The starting design is a 63-residue helical minibinder that sits with its first, third and fourth helices against a mostly helical surface of its target, a retrotransposon gag domain-containing protein from Austropuccinia psidii MF-1. All structures and effects on binding here come from modeling and have not been tested experimentally.

Target sequence: MLMNKARSPSKYQDGDNISYSEKESLKQLPEASSWPKFSGTGEYDHLELIDYIDGLFIDIPSIPDYWITARINKALKAHASIWYTEMKEIHGRKNWPWWKSQIMQKYSNGTWIWQKAIAFENDKDSVDKDLYDWCFRQSERLAAIDPQMNIQIRKNKILTQLPGELEHAVKCRCNQN

Starting binder: SRSESIRRGRRAAIEFLRAGGSGDEELKRRILDSLSPIEQKMFLFVEELSLEWLEALEAAAAQ

Here is the predicted structure of the unmutated complex.
Amino acid sequence: MLMNKARSPSKYQDGDNISYSEKESLKQLPEASSWPKFSGTGEYDHLELIDYIDGLFIDIPSIPDYWITARINKALKAHASIWYTEMKEIHGRKNWPWWKSQIMQKYSNGTWIWQKAIAFENDKDSVDKDLYDWCFRQSERLAAIDPQMNIQIRKNKILTQLPGELEHAVKCRCNQN
Amino acid sequence: SRSESIRRGRRAAIEFLRAGGSGDEELKRRILDSLSPIEQKMFLFVEELSLEWLEALEAAAAQ
């Protein structure tokens, strides 16, 4: 009994052959110059870029991963661009999940998380005139600290930052409804 | 700016929910398609926390 193995007739480059559906997907890809920019100095800009790129894979499901990851540097500036170049030199071509993990490790590191926790504790009931903006800032900080936090726990943590009278009043109004 | 985008996303969510849009997935989809990514995030944030809870917070603070 003899097993026949399929033989490649040649050693052509994989990845260089782009299917018709992949070519059509490239036409849908927005120019990388239009992607959200990230320099390493914006508080959440790395997360905005990550969310955008995740959305590209959802919106263009046939897009080859490398076409997106090869273009990431066009959205990066200053220190972030240097970091990308160094990482690419060390590790070679990597897919989007790998790059997402590396961006999170570098720019959502322990110091960054700690700074969000400090900001959350210090920004108690800021008496600025826009509680929606305050509430959103606090919710963003909690999501940065623990992305898996249950929404009810997040609401409760935000409420406990209010003066007791306000916290009580909010709870009473919600119970009336 | 980020602050302006947050305000635009919040306004879109409040208008949608106050107009009784909850449950109208086609309208929600069209609105989200017209928003930038950060505006979409804020829209979904308001929806997730519920307008009732956010309005209770605002009303309590106004007293």

Helix 1 lies across the target's Y132 and F136 and forms salt bridges to its D130, D133 and E140. Helix 3 runs from target F136 to I151, R154 and K155, while helix 4 covers target Y132, C135, L159 and the stretch from A169 to C174. Mutations are all in the binder, and each variant is built on and compared with the baseline, the best design up to that point.

If you make E48Q, predicted binding to the target goes down. The binder's E48 rests against target I151 and forms a salt bridge with R154, whereas the variant cannot be placed with confidence. Glutamine has nearly the same shape but no charge, which suggests that the charge matters.

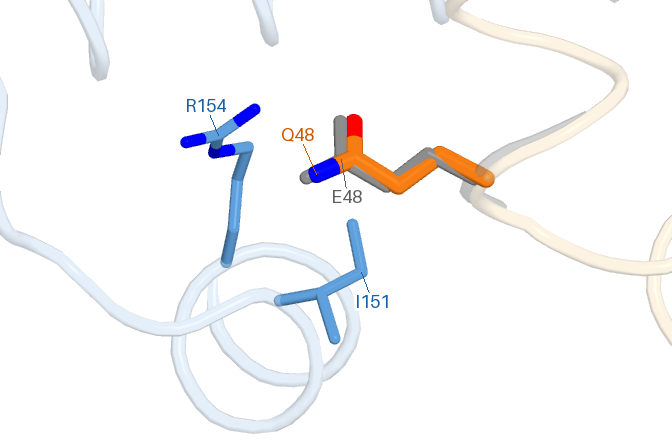
E48Q beside target I151 and R154, with the old side chain gray, the new one orange and target residues blue. These views use one predicted model apiece and draw its polar contacts as dashes; a bond that most other predictions lack is treated as absent in the text.

Following A56L, the target is expected to be bound worse than by the baseline. The alanine sits against target R173, and with leucine the model finds no reliable arrangement. Helix 4 may lie too close to the target here for a larger, branched side chain.

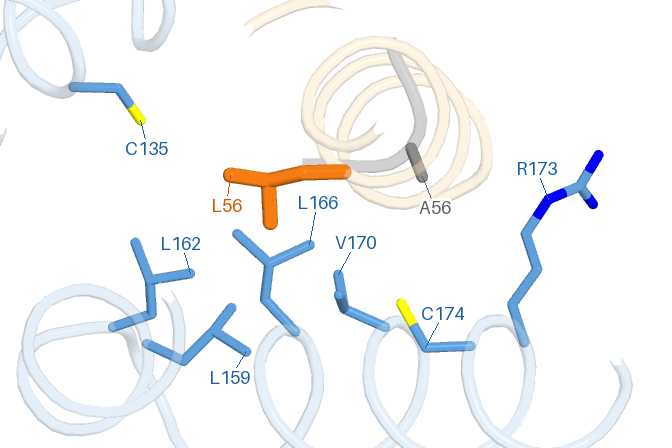
A56L with target V170, R173, C174 and nearby leucines.

With R2Y, the binder's modeled hold on the target is about unchanged. The arginine lies against target Y44 and pairs with E140, while tyrosine only grazes E140. Those contacts apparently contribute little, and the baseline keeps R2.

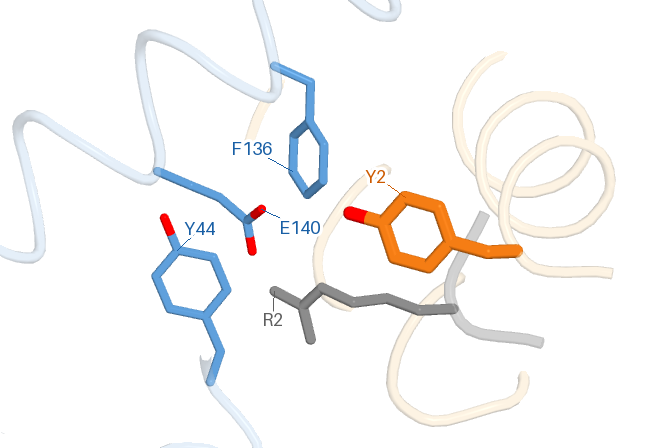
R2Y with target Y44, F136 and E140.

Make A61D and computed binding falls. The alanine only brushes target L131 and L166, yet aspartate leaves the binder's position uncertain. A charge is probably unwelcome beside these leucines, which cannot replace the water it would shed.

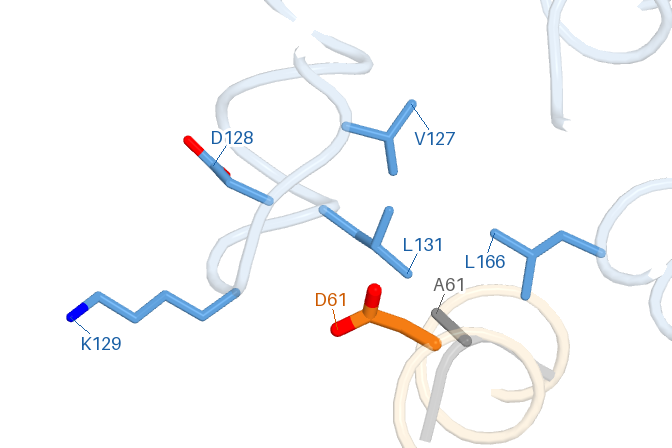
A61D with target L131, L166 and the stretch from V127 to K129.

After R10F and E48D together, the target is predicted to be bound less well, and no dependable model of the complex emerges. In the baseline, R10 bridges to target D130 and D133 and leans on Y132, while E48 pairs with target R154. Phenylalanine cannot form salt bridges and aspartate has a shorter reach, so either mutation could be responsible.

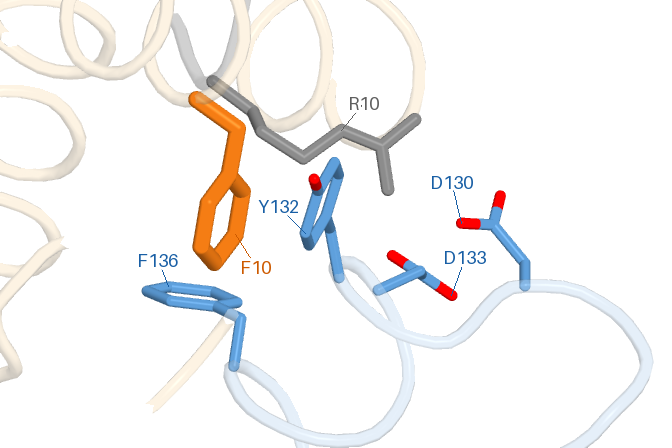
R10F with target D130, Y132, D133 and F136.

With E52N, the predicted hold stays much the same. The glutamate just grazes target C174, and asparagine makes similarly faint contact with C174 and N177. The position seems peripheral, and the mutation is not kept.

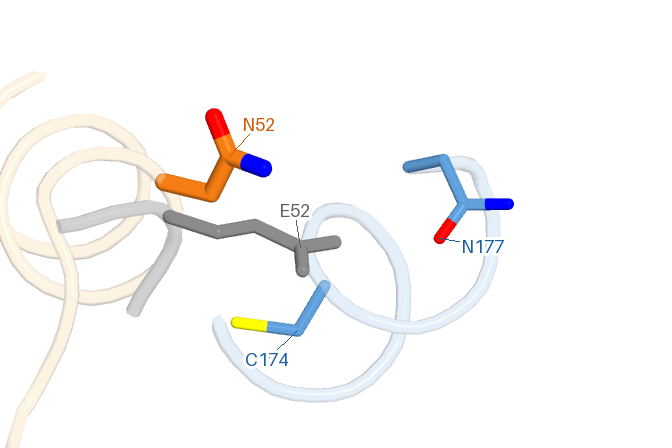
E52N with target C174 and N177.

If you make L54F, predicted binding goes up. Leucine touches target Y132, and phenylalanine keeps that contact while also reaching C135. The broader ring likely covers this nonpolar patch more fully, and the variant becomes the baseline.

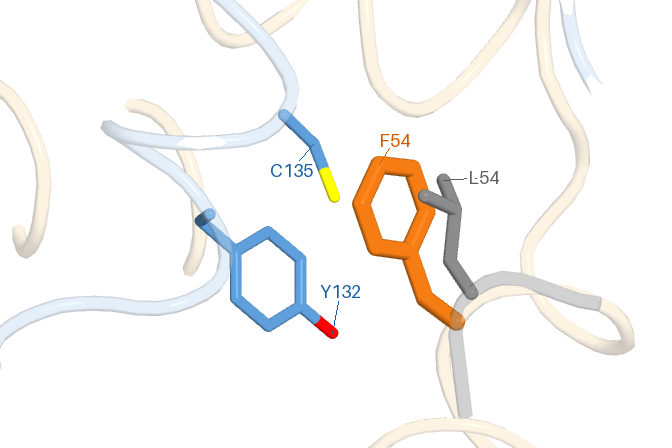
L54F with target Y132 and C135.

Following E58Q, the target is expected to be bound more weakly than by the baseline. Both side chains lie against target Y132, so the contacts do not explain the difference. E58 stays.

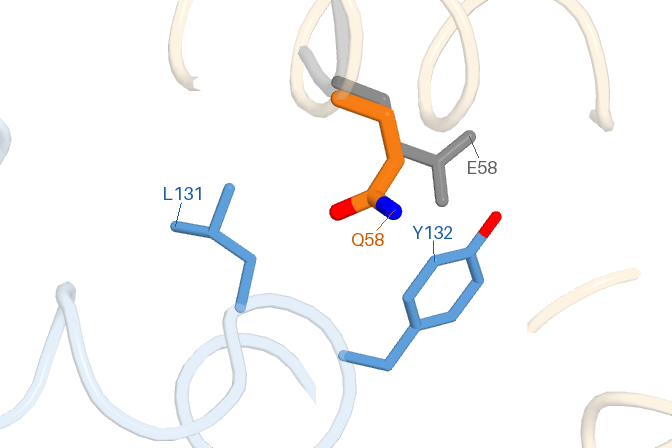
E58Q with target L131 and Y132.

With L49Q, the modeled hold loosens. Glutamine retains leucine's packing against target K155 and the backbone hydrogen bond to it, but loses I151. A new contact between binder A60 and target L166 does not compensate. A polar amide is presumably a poor partner for the hydrocarbon side chain of I151.

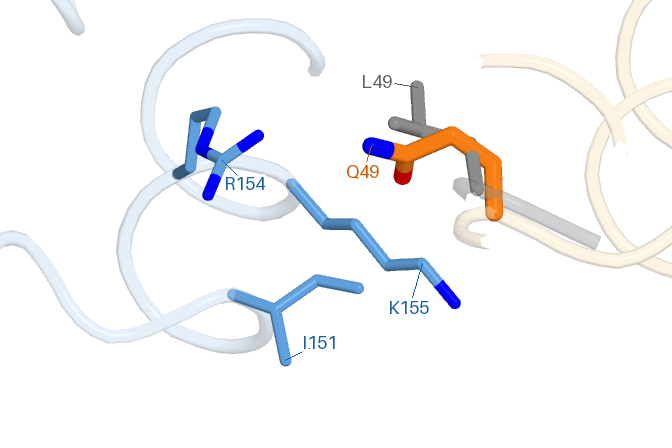
L49Q with target I151, R154 and K155.

Combine M42R with F45L and predicted binding drops sharply. Methionine contacts target Y132 and F136, whereas arginine gives up Y132 and gains a salt bridge to E140. At position 45, phenylalanine spans target C135, F136 and S139, but leucine reaches only F136. The new salt bridge appears not to repay the lost packing, though the two mutations cannot be judged separately here.

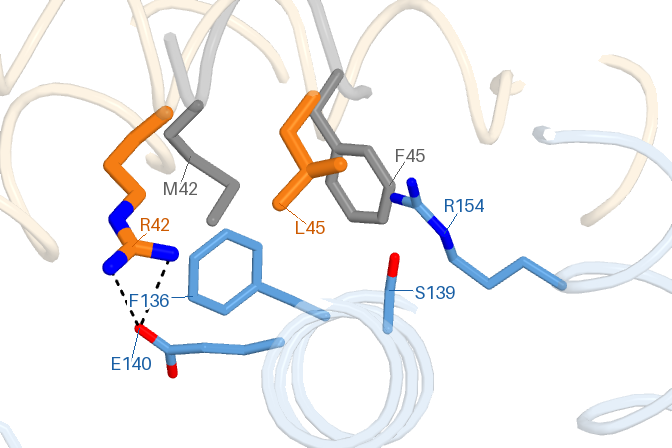
M42R and F45L with target F136, S139, E140 and R154, the old binder laid onto the new pose.

Following K41Q and F45L, the target is predicted to be bound about as well as by the baseline. Glutamine touches target F136 as lysine does, and this time L45 keeps all of phenylalanine's partners. Elsewhere, binder S3, W53 and L57 gain contacts with target D133, V170 and L162 respectively, while L49 loses I151 and its hydrogen bond to K155, and W53 also loses K155. Leucine can evidently serve at 45, which points to M42R, or its pairing with F45L, as the trouble in the previous variant. Neither mutation is kept.

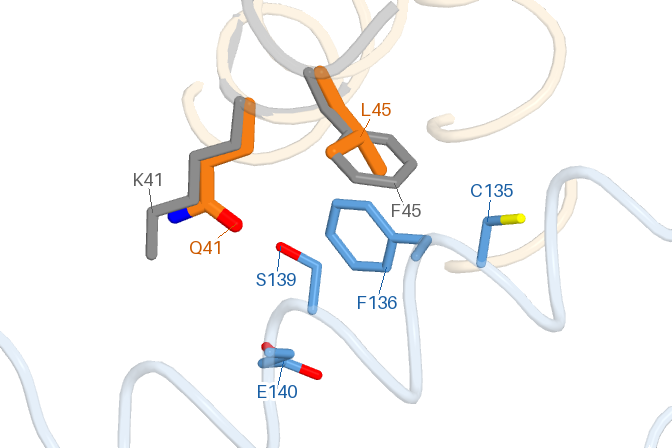
K41Q and F45L with target C135, F136, S139 and E140, the old binder laid onto the new pose.

With W53L, the computed hold becomes far looser. The tryptophan spans target C135, K155 and L159, and without it the binder has no well-defined placement. Leucine is also hydrophobic but probably much too small to fill the space between these residues.

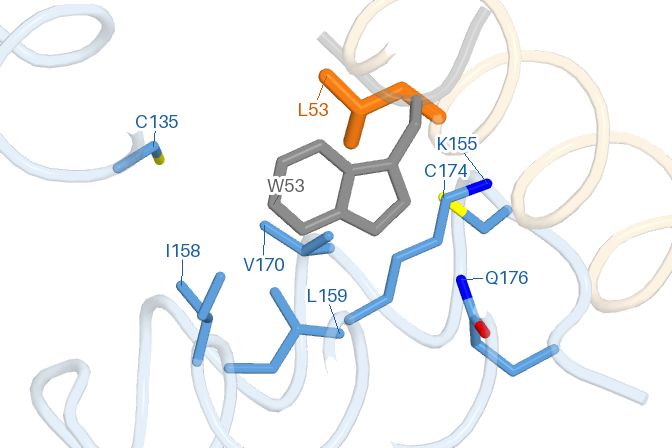
W53L laid onto the baseline's pose, with target residues including C135, K155 and L159.

If you make L49F, predicted binding rises. Phenylalanine preserves the contacts with target I151 and K155, including the backbone hydrogen bond, and adds R154 and I158. Together with L49Q, this suggests a site that rewards nonpolar bulk, lined by isoleucines and the hydrocarbon stems of arginine and lysine. L49F joins L54F in the baseline.

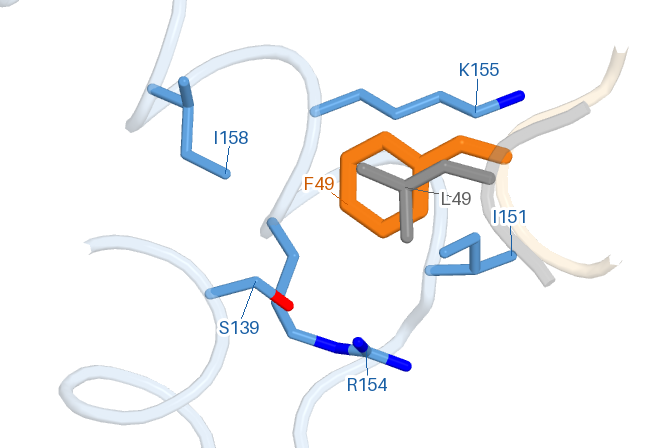
L49F with target S139, I151, R154, K155 and I158.

After A60M, the target is expected to be bound worse than by the baseline. Alanine sits against target A169 and V170. Methionine keeps A169 but trades V170 for L166, and the binder's neighboring A59 loses target R173. The longer side chain may nudge this end of helix 4 out of place.

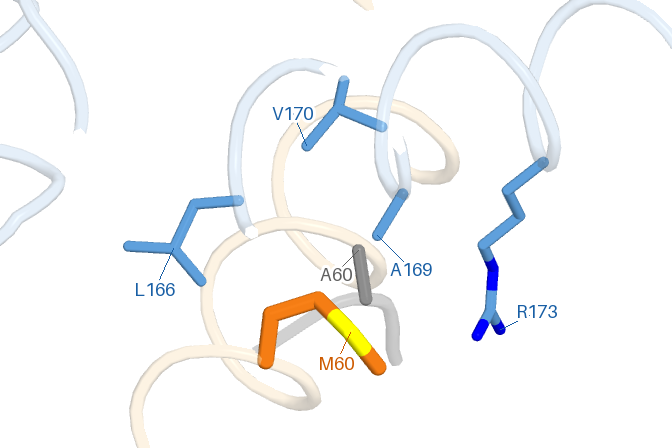
A60M with target L166, A169, V170 and R173.

With M42A and V46I, the predicted hold tightens. Alanine keeps methionine's contact with target F136 but not Y132, and isoleucine lies against Y132 as valine does. Helix 1 also changes partners: R7 and R10 gain salt bridges to target D133, R2 switches from D133 to the target's E48, and I6 leaves D133. Shrinking one side chain while enlarging its neighbor a turn away may improve the fit, but neither can be credited alone. Both enter the baseline.

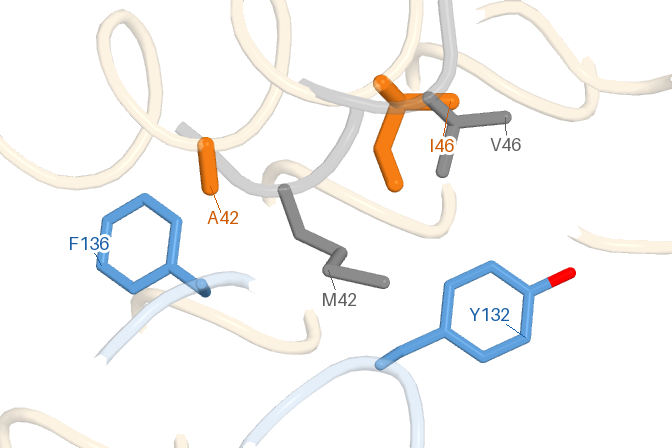
M42A and V46I with target Y132 and F136.

Make E48D and F49Q together and computed binding goes down steeply. Aspartate still touches target I151 but loses the salt bridge to R154. Glutamine keeps only the packing and backbone hydrogen bond with target K155, giving up S139, I151, R154 and I158. The binder's D33 also moves out of range of the like-charged target D59, but any relief is outweighed. Both local losses fit the earlier results at these positions, although their shares are unknown.

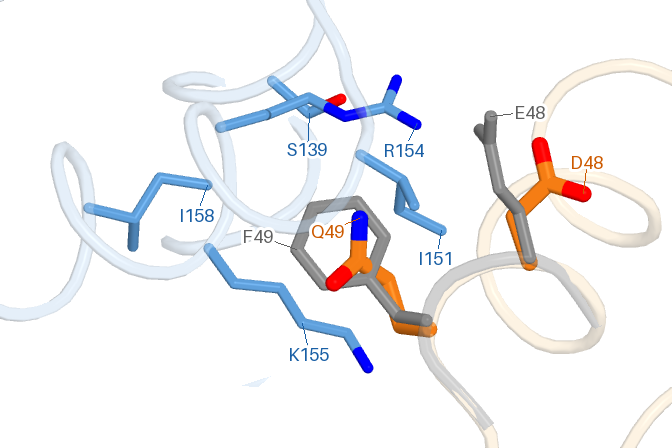
E48D and F49Q with target S139, I151, R154, K155 and I158.

Following A42E, the target is predicted to be bound less well than by the baseline. Glutamate still touches target F136, but binder R2 and I38 lose the target's E48, and binder P37 loses target P36. A long, charged side chain may sit poorly against the aromatic ring, which would also fit the variant containing M42R.

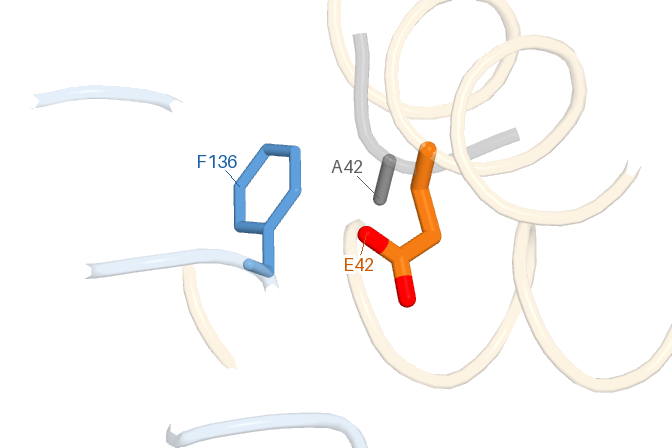
A42E with target F136.

With A60P, the modeled hold weakens. Alanine's contacts with target A169 and V170 disappear, and proline makes no lasting ones. Binder A59 loses target R173, even as E52 gains target C174 and both W53 and A56 gain V170. Proline cannot donate a backbone hydrogen bond and likely distorts the end of the helix, so A60 stays.

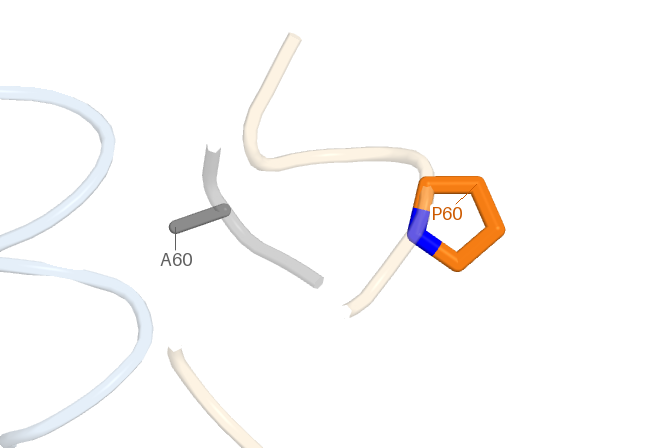
A60P with the old binder laid onto the new pose and no target residue close enough to be drawn.

The best design overall carries M42A, V46I, L49F and L54F. It is predicted to bind far better than the starting design, and its interface is modeled with confidence.

Final binder: SRSESIRRGRRAAIEFLRAGGSGDEELKRRILDSLSPIEQKAFLFIEEFSLEWFEALEAAAAQ

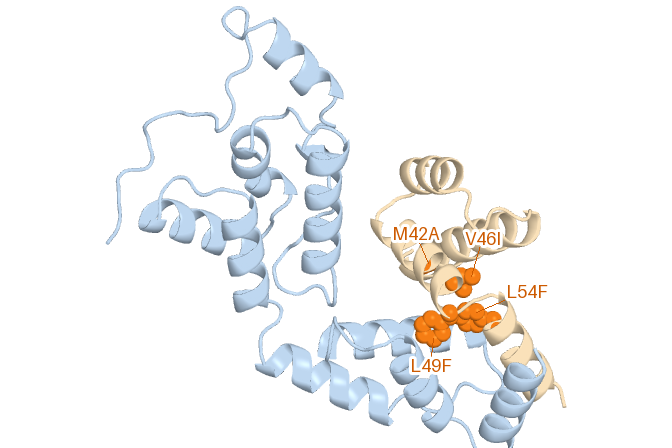
The final complex, with the target pale blue, the binder pale orange and the side chains that differ from the start shown as orange spheres.

For this target, the predictions favor a core of large aromatic binder side chains: W53 against target C135, K155 and L159, F49 against I151, R154, K155 and I158, and F54 against Y132 and C135. Around target Y132 and F136, they favor the binder's A42 and I46 as a pair, with F45 alongside, though leucine passes at 45 when accompanied by K41Q. Binder position 48 does best as glutamate, which has both the charge and the reach for target R154, and glutamate is also preferred to glutamine at 58. The arginines of helix 1 complement the target's acidic residues, but R2 is replaceable by tyrosine, and R7 and R10 are not tested alone.

The models argue against shrinking binder W53, putting a polar side chain at 49, or placing a charge at 42 or an acid at 61. Where helix 4 passes target A169, V170 and R173, they favor small, helix-friendly alanines at 56 and 60, with added bulk best avoided at both and proline at 60.